Side-chain changes in an antibody Fv against a HigA family antidote protein

The site on this HigA family addiction module antidote protein, from Pseudomonadota, posed a problem of mixed chemistry. Its helices placed hydrophobic side chains among acids and arginines, and beside them ran an N-terminal loop rich in leucine, proline and asparagine. A binder had to cover the greasy parts without stripping water from polar groups it could not pair.

Target sequence: MMNGNPLLAGLPPVHPGAILREDILPGVDLPKTEVARRLGVSRQTLYDLLDQKQPVTPQMALRLGRLFGNSAEFWANLQRDFDLRTLEVSMAAELAAIEPVAA

Starting Fv: VH: EVQLVQSGAEVKKPGASVKVSCKASGYGFTIYPIHWVRQAPGQGLEWIGGISPKQGETVYRRKFQGRVTMTADTSTSTVYMELSSLRSEDTAVYYCARLFNGWGFDVWGQGTLVTVSS VL: DVQVTQSPSSLSASVGDRVTITCRSSQSLRYSLGINYLSWYLHKPGKAPQLLIYEASNRESGVPDRFSGSGSGTDFTLTISSLQPEDFATYYCMQLVQEPLTFGQGTKVEIK

In silico complex, binder last:
């Protein structure tokens, strides 16, 4: 493992809910209750995502992509990056105990 | 709409300083670092450094260490880059850009031409 | 420092051509779990650079599907499957696995 530093140039993982709250919704002239209605989810479901209490599921990625014009892959990739980078830190000891298969 | 709007073109003499502003809008200013990239005439893109606006943490490319200062003003959602002891080879278009997670620079300012001439 | 080198430095092509640009890194850009920290940019004179591809192979929102990225580790490729008039520009790869962030020297795609 030539590179031991996983986070360069101040790149901490950002939860997709923060991206939705801070990047997407400010450019959309709709109240959050109307966003939830158009997504076809409860207000609590939307708020849980915006508060970073719930992940973007594949189902939510499709809904968000449809409503906001991103691809479902955009949202799925954000969630994957957040999960992998977060878990890699919290699981570091477990991962170190796994012997790689040679080549 | 996420936007980065930079201050206007500057003409400076060697030895002077220049301070370029970059005003962010349409997103949570403190979530993402803002970096600076320049392009001298006939040259490629060159990374200068970056700032994380929340704590004001900075990283600078070694060749600029000691000459560059980046600051952030969260009340106005603005980042500043100051480059001192200007030389003619500092003539370039200077861009600010948002570093979007590990994906790269997804939003760029329009660029600021800084001309250094005697 | 991580060096990234593009090939070719320039090329001439016609509308409709398939164009391939390579980017080679002095060390692996593959972070653990297989993420490659390489991005591709399009840059036209007088305009800001534009992100095309992130993590080596993912298209940025709004980027046409004629643009594709591939590669892993140290060798990466940007492909334009059918060149359009608006694609004549200079293309840059950039690594973001470690500081300083470094760009390739650029590849100028010109009209034949």
């Amino acid at each position: 493992m030539m590179n031991g530093n996983p986070l360069l140039a101040g790149l901490p993982p950002v939860h997709p809910g923060a991206i939705l709250r801070e990047d997407i919704l400010p450019g959309v002239d709709l109240p959050k209750t109307e966003v939830a209605r158009r997504l076809g989810v409860s207000r609590q479901t939307l708020y849980d995502l915006l508060d970073q209490k719930q992940p973007v599921t594949p189902q939510m990625a499709l809904r968000l992509g449809r409503l906001f014009g991103n691809s479902a892959e955009f949202w799925a990739n954000l969630q994957r990056d957040f999960d992998l980078r977060t878990l890699e830190v919290s699981m570091a000891a477990e991962l170190a105990a796994i012997e790689p298969v040679a080549a | 709409e996420v936007q980065l709007v930079q201050s206007g073109a500057e003409v400076k003499k060697p030895g002077a300083s220049v301070k370029v502003s970059c005003k962010a809008s349409g997103y949570g200013f403190t979530i993402y670092p803002i970096h600076w990239v320049r392009q001298a005439p006939g040259q490629g893109l060159e990374w200068i450094g970056g700032i994380s606006p929340k704590q004001g943490e900075t990283v600078y490319r070694r060749k600029f260490q000691g000459r560059v200062t980046m600051t952030a003003d969260t009340s106005t959602s603005t980042v500043y880059m100051e480059l001192s002891s200007l030389r003619s080879e500092d003539t370039a278009v200077y861009y600010c850009a948002r570093l979007f997670n590990g994906w790269g620079f997804d939003v760029w300012g329009q660029g600021t031409l800084v001309t250094v001439s005697s | 420092d991580v060096q990234v080198t593009q090939s070719p430095s320039s090329l001439s092509a016609s509308v409709g051509d398939r164009v391939t640009i390579t980017c080679r890194s002095s060390q692996s850009l593959r972070y653990s779990l297989g993420i490659n920290y390489l991005s591709w940019y399009l840059h036209k004179p007088g305009k800001a650079p534009q992100l095309l591809i992130y993590e080596a192979s993912n298209r940025e929102s709004g980027v046409p599907d004629r643009f594709s990225g591939s590669g892993s580790g140290t060798d990466f490729t940007l492909t334009i499957s059918s060149l359009q008039p608006e694609d004549f520009a200079t293309y840059y790869c950039m690594q973001l696995v470690q500081e300083p962030l470094t760009f390739g020297q650029g590849t100028k795609v010109e009209i034949k």

All structures and binding effects described here were predicted, and none was measured. Binder residues carry H: or L: for the heavy or light chain, target residues have no prefix, and numbering is sequential along each chain. Each step was made on, and compared with, the best design so far, called the baseline.

Step 1. H:Ile51 to Phe was combined with L:Val97 to Trp. The isoleucine, in CDR-H2, had no steady target contact, and the valine, in CDR-L3, only grazed Asn5. The pair was expected to help and became the baseline. L:Trp97 lay against Gly4 and made backbone-to-backbone hydrogen bonds with Gly4 and Asn5, while H:Phe51 still had no steady partner. CDR-L1 gained contacts with Arg80 and Arg85, but lost those with Pro6 and Leu84 and the bond from L:Ser32 to Glu88. Better pairing with the target's loop was a plausible cause, although neither change was tested alone.

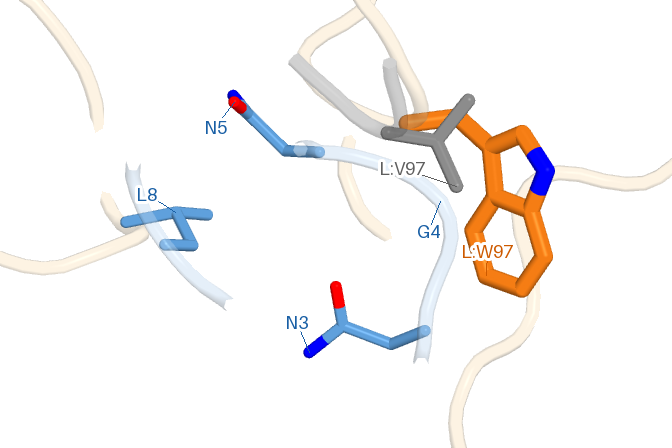
L:Val97 to Trp, with the old side chain in gray, the new one in orange, and target residues Asn3, Gly4, Asn5 and Leu8 in blue. Throughout, dashed lines are the polar contacts of just the one model drawn; the text follows the consensus of the predictions, so the two can differ.

Step 2. Two changes fell in CDR-H3, H:Arg98 to Tyr and H:Phe100 to Trp. The arginine had formed a salt bridge with Asp23, and the phenylalanine had rested against Ile19, Phe74 and Leu78. Together they were expected to hurt badly. The variant could not be placed reliably on the target. Tyrosine could not replace the charge, and the larger indole may have crowded the hydrophobic patch.

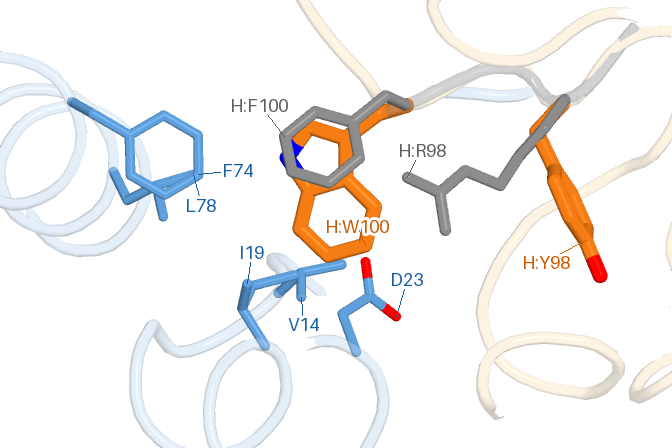
H:Arg98 to Tyr and H:Phe100 to Trp, laid onto the baseline pose beside Ile19, Asp23, Phe74 and Leu78.

Step 3. In CDR-L2, L:Glu55 to Trp came with L:Ser61 to Leu. The glutamate had paired with Arg80 while sitting near the like charge of Asp81, and the serine had brushed Gly69. This combination was expected to hurt and was dropped. No dependable binding geometry emerged, but losing the salt bridge may have cost more than easing the repulsion returned.

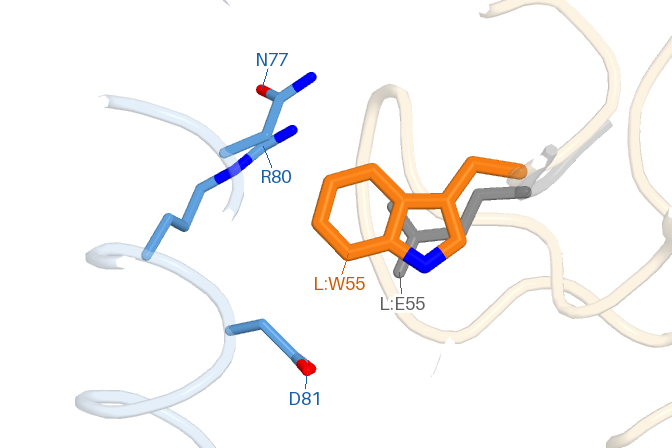
L:Glu55 to Trp beside Asn77, Arg80 and Asp81.

Step 4. H:Asn101 to Asp was paired with L:Glu55 to Asp. The CDR-H3 asparagine had lightly touched Val14, Leu78, Asp81 and Arg85, and the glutamate had bridged to Arg80. The changes were expected to hurt severely. With the pose uncertain, I could only infer that a new acid near Asp81 was unwelcome, that the shorter light-chain acid reached Arg80 poorly, or both.

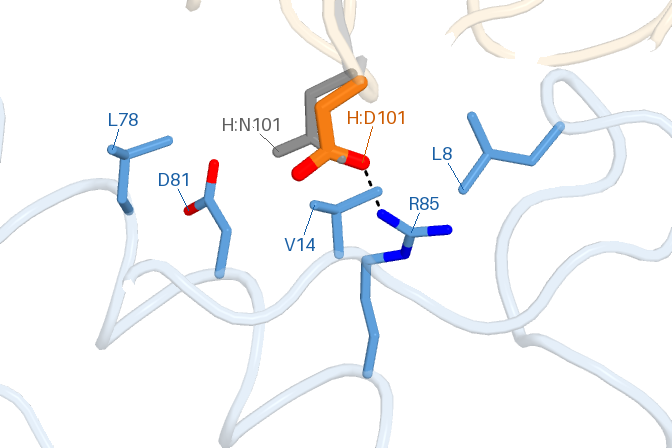
H:Asn101 to Asp among Val14, Leu78, Asp81 and Arg85.

Step 5. L:Tyr54 to Pro altered a framework residue that had hydrogen-bonded to Asn77. On its own, it was expected to hurt. The model gave no trustworthy contacts. Proline lacked the hydroxyl for that bond, and its constrained backbone may also have disturbed the approach to CDR-L2.

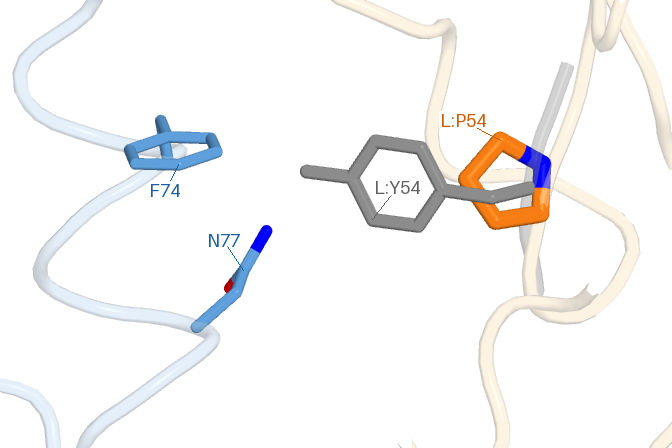
L:Tyr54 to Pro near Phe74 and Asn77.

Step 6. H:Phe100 to Met accompanied L:Tyr31 to His. The phenylalanine had covered Ile19, Phe74 and Leu78, while the CDR-L1 tyrosine had lain against Asn3, Arg85 and Glu88, hydrogen-bonding to the last. The pair was expected to hurt, so the baseline stood. The variant's placement was unresolved. Histidine may have fallen short of Glu88, and flexible methionine may have covered the patch less firmly.

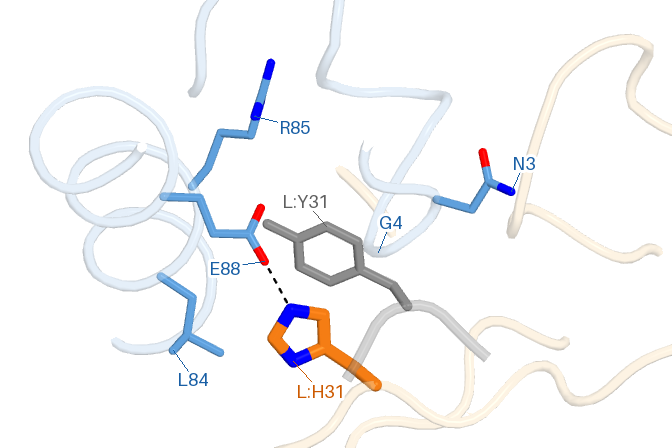
L:Tyr31 to His with Asn3, Leu84, Arg85 and Glu88.

Step 7. H:Trp103 to Lys was made with L:Asn58 to Gln. The CDR-H3 tryptophan had pressed against Phe74, Asn77 and Leu78 and donated a hydrogen bond to Asp81; the CDR-L2 asparagine had skimmed Asn77 and Arg80. These changes were expected to hurt greatly. No reliable complex was obtained. Lysine could in principle have paired with Asp81, but it offered no broad, flat face, and I suspected that loss more than the modest change of amide.

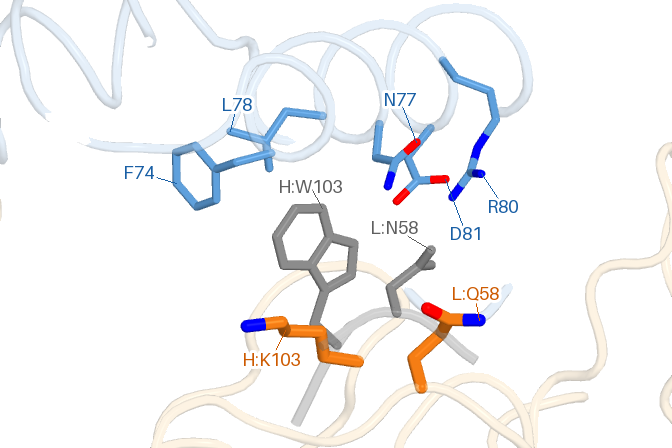
H:Trp103 to Lys and L:Asn58 to Gln beside Phe74, Asn77, Leu78, Arg80 and Asp81.

Step 8. H:Phe100 to Leu was joined by L:Leu96 to Asn. The ring had contacted Ile19, Phe74 and Leu78, and the backbone of the CDR-L3 leucine had hydrogen-bonded to Asn5. Binding was expected to stay about the same, and the baseline was retained. H:Leu100 kept only Leu78, while L:Asn96 made glancing contact with Asn5 and Leu8. A nonaromatic hydrophobe thus seemed tolerable at H:100, at least in this pairing. The contacts did not explain why a sparser interface fared as well.

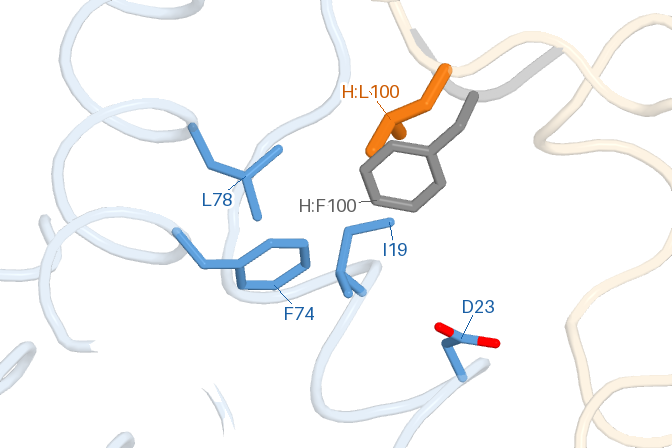
H:Phe100 to Leu with Ile19, Asp23, Phe74 and Leu78.

Step 9. H:Trp103 to Val and L:Trp97 to Ile replaced two indoles. The first had engaged Phe74, Asn77, Leu78 and Asp81, and the second Gly4 and Asn5. Replacing both was expected to hurt badly. The resulting pose was too doubtful to read, but the smaller, beta-branched side chains may have loosened the hold on helix and loop at once.

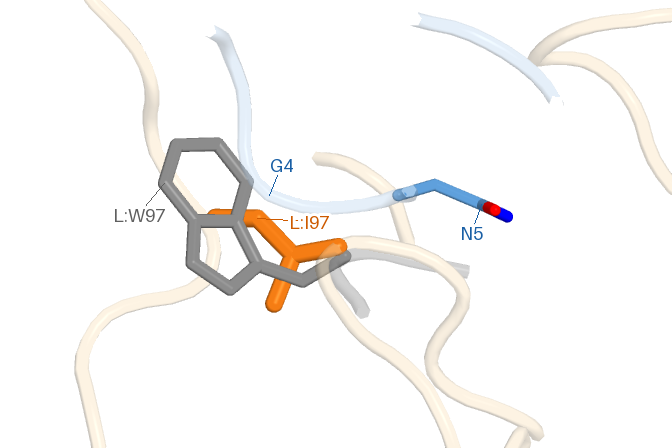
L:Trp97 to Ile, laid onto the baseline pose next to Gly4 and Asn5.

Step 10. L:Ile35 to Trp enlarged a CDR-L1 residue that had leaned on Arg80. The change was expected to hurt and was not kept. The prediction settled on no clear arrangement, so crowding against the target helix remained only a reasonable guess.

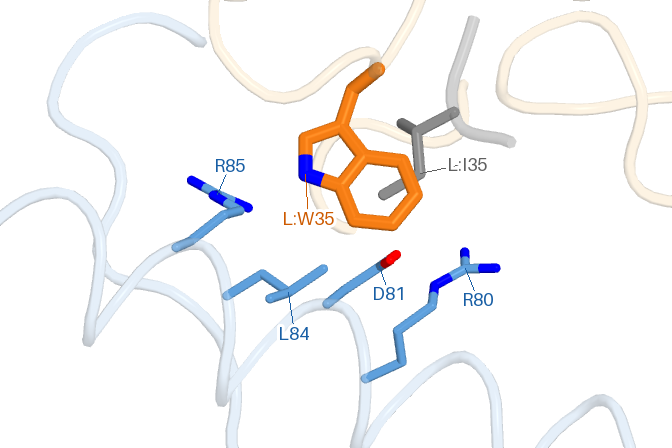
L:Ile35 to Trp near Arg80, Asp81, Leu84 and Arg85.

Step 11. H:Trp103 to Met was made alone, at the residue that had spanned Phe74, Asn77 and Leu78 and bonded to Asp81. This single change was expected to hurt severely. Although its contacts could not be assigned, it isolated the value of the tryptophan. Hydrophobicity alone was apparently insufficient, since methionine supplied neither the rigid surface nor the hydrogen-bond donor of an indole.

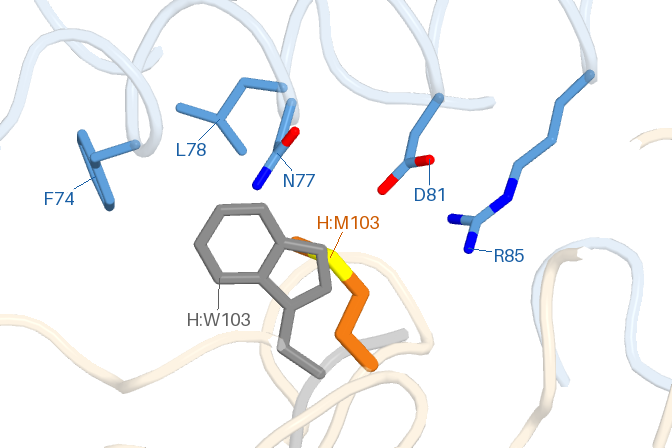
H:Trp103 to Met among Phe74, Asn77, Leu78 and Asp81.

Step 12. H:Ile31 to Asn was combined with H:Phe100 to Asn. The CDR-H1 isoleucine had rested on Glu22, and the phenylalanine on Ile19, Phe74 and Leu78. The two amides were expected to hurt greatly. The Fv found no convincing position. A small polar group facing the hydrophobic patch was a likely cause, though the change at H:31 could have contributed.

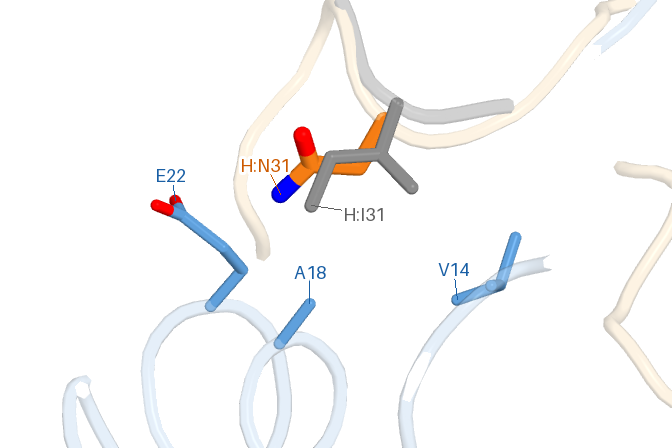
H:Ile31 to Asn, laid onto the baseline pose beside Val14, Ala18 and Glu22.

Step 13. H:Asn101 to Arg changed the residue that had sat at the edge of Val14, Leu78, Asp81 and Arg85. Arginine there was expected to hurt. No secure pose showed whether it could reach Asp81. Its bulk, or repulsion from Arg85, may have outweighed any attraction. Read with step 4, this hinted that a neutral residue suited a spot flanked by both charges.

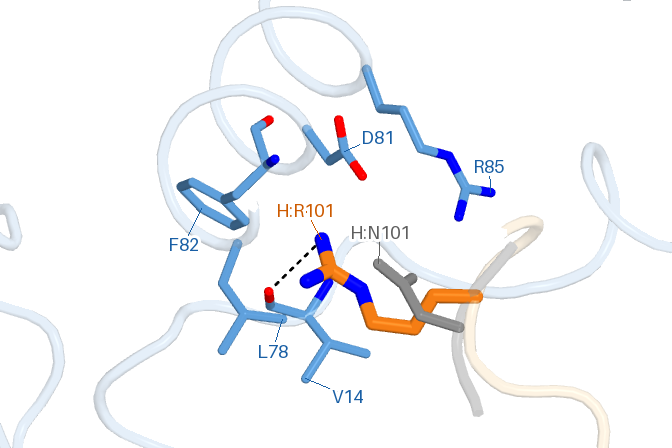
H:Asn101 to Arg with Val14, Leu78, Asp81, Phe82 and Arg85.

Step 14. H:Ser52 to Asp came with H:Gly102 to Gln. The CDR-H2 serine had just reached Leu11, and the CDR-H3 glycine had no steady partner. The pair was expected to help, and both changes entered the baseline. H:Asp52 now sat against Leu11, and H:Gln102 lightly touched Arg85. Fuller coverage at these two spots may have been responsible, but the new contacts were modest and did not show which change mattered.

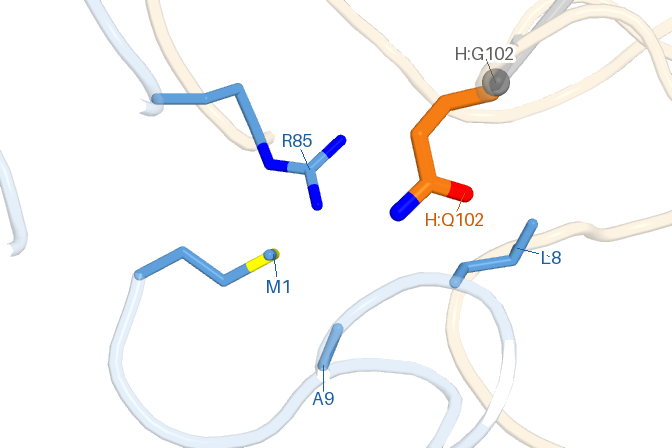
H:Gly102 to Gln near Met1, Leu8, Ala9 and Arg85.

Step 15. H:Tyr32 to Phe removed the hydroxyl from a CDR-H1 residue that had both touched Asp23 and hydrogen-bonded to it. The change was expected to help greatly and was carried forward. H:Phe32 nestled against Val14 and Ile19 as well as Asp23, and H:Asn101 gained contact with Pro13. Without a hydroxyl to satisfy, the ring probably settled better onto the hydrophobic surface. The lost bond may have cost little because Asp23 still had H:Arg98 as a partner.

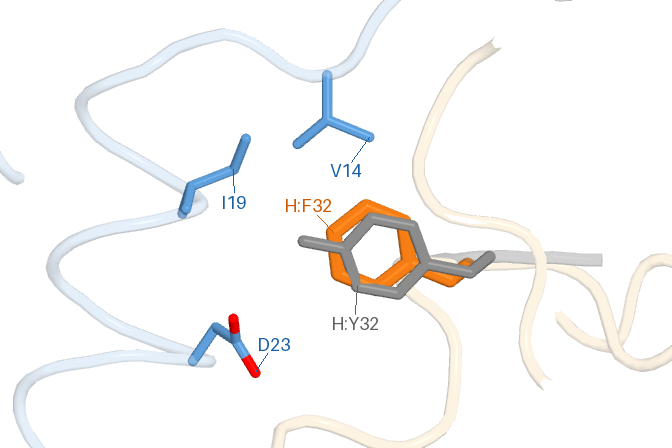
H:Tyr32 to Phe beside Val14, Ile19 and Asp23.

Step 16. H:Arg98 to Lys was paired with H:Phe100 to Ile. The arginine had bridged to Asp23, and the ring had covered Ile19, Phe74 and Leu78. These changes were expected to hurt badly. H:Lys98 preserved the salt bridge, whereas H:Ile100 merely grazed Ile19, which pointed toward lost packing without clearing the lysine. Since leucine had been tolerated in step 8, branching close to the backbone may have been the difficulty.

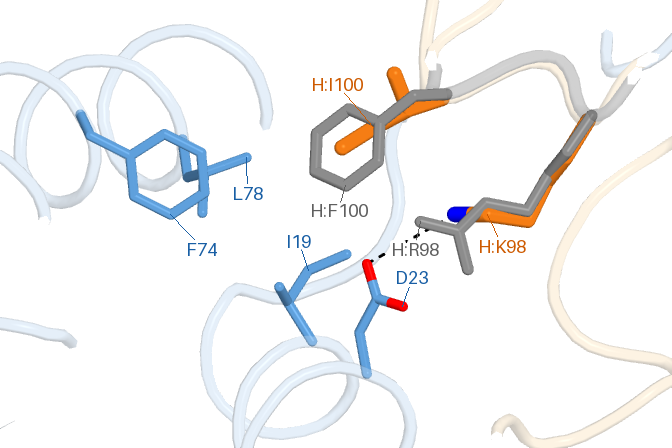
H:Arg98 to Lys and H:Phe100 to Ile with Ile19, Asp23, Phe74 and Leu78.

Step 17. H:Ile31 to His accompanied L:Glu99 to Val. The isoleucine had contacted Glu22, while the CDR-L3 glutamate had lain along Leu7 and hydrogen-bonded to the backbone of Leu7 and Leu8. The combination was expected to hurt severely. H:His31 still met Glu22, but L:Val99 lay against Asn5 and Pro6 instead. Although H:Asn101 gained packing with Val14, H:Gly28 lost its bond to Glu22, H:Phe32 lost Asp23 and H:Phe100 lost Phe74. Valine's side chain could not accept hydrogen bonds, and either that or the histidine may have shifted the wider interface.

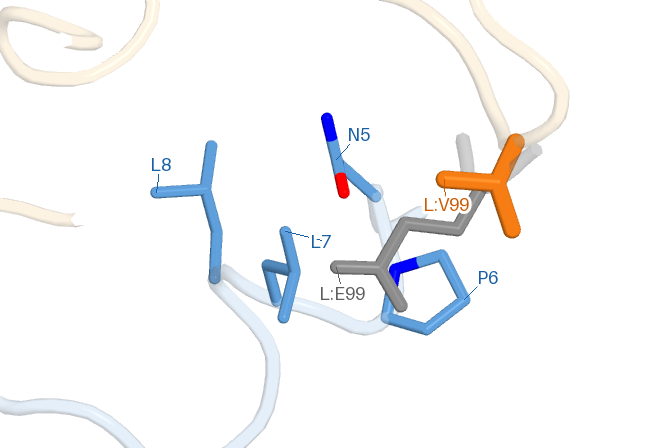
L:Glu99 to Val alongside Asn5, Pro6, Leu7 and Leu8.

Step 18. H:Gly28 to Arg was made with H:Trp103 to Leu. The CDR-H1 glycine had shared a backbone hydrogen bond with Glu22, and the tryptophan had engaged Phe74, Asn77, Leu78 and Asp81. The pair was expected to hurt and was set aside. H:Arg28 kept the bond and added packing against Glu22, and H:Tyr27 picked up Asp23, but H:Leu103 only brushed Phe74 and Asp81. The CDR-H1 gains may have partly offset the missing indole.

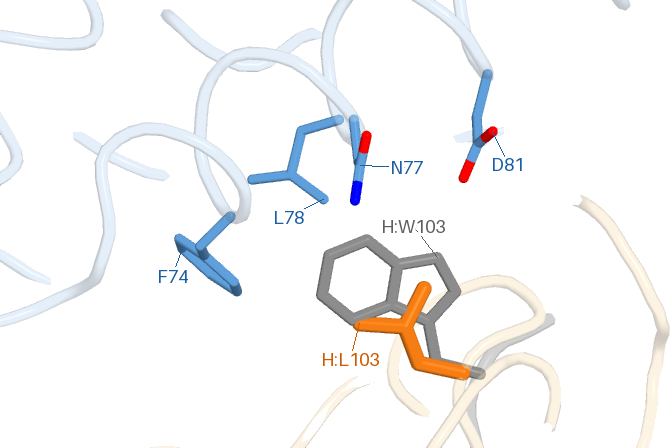
H:Trp103 to Leu near Phe74, Asn77, Leu78 and Asp81.

The best design overall was the baseline from step 15: VH: EVQLVQSGAEVKKPGASVKVSCKASGYGFTIFPIHWVRQAPGQGLEWIGGFDPKQGETVYRRKFQGRVTMTADTSTSTVYMELSSLRSEDTAVYYCARLFNQWGFDVWGQGTLVTVSS VL: DVQVTQSPSSLSASVGDRVTITCRSSQSLRYSLGINYLSWYLHKPGKAPQLLIYEASNRESGVPDRFSGSGSGTDFTLTISSLQPEDFATYYCMQLWQEPLTFGQGTKVEIK

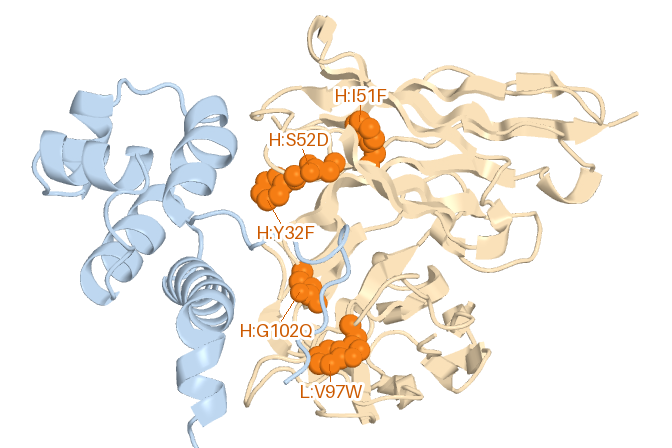
The whole final complex, with the target in pale blue, the binder in pale orange and the side chains that differ from the start as orange spheres.

This design carried H:Tyr32 to Phe, H:Ile51 to Phe, H:Ser52 to Asp, H:Gly102 to Gln and L:Val97 to Trp, and it was predicted to bind far better than the start. In its confidently modelled interface, H:Gln102 hydrogen-bonded to Arg85 and H:Asn101 to the backbone of Val14, while H:Leu99 and H:Val59 covered Leu7 and Leu8.

On the helices, the predictions favored aromatic packing. The clearest cases, each isolated by a single change, were tryptophan at H:103, covering Phe74 and Leu78 while bonding to Asp81, and phenylalanine over tyrosine at H:32. Phenylalanine suited H:100, with leucine a possible substitute. Around these, the favored designs kept H:Arg98 opposite Asp23, L:Glu55 opposite Arg80 and L:Tyr31 bonded to Glu88, and they held the backbone of the N-terminal loop through L:Trp97 and L:Glu99, although the evidence for these positions came from paired changes. The predictions argued against smaller residues at H:103, tryptophan at L:35, proline at L:54 and arginine at H:101, and, less certainly, against an acid at H:101 or a polar, beta-branched or oversized side chain at H:100.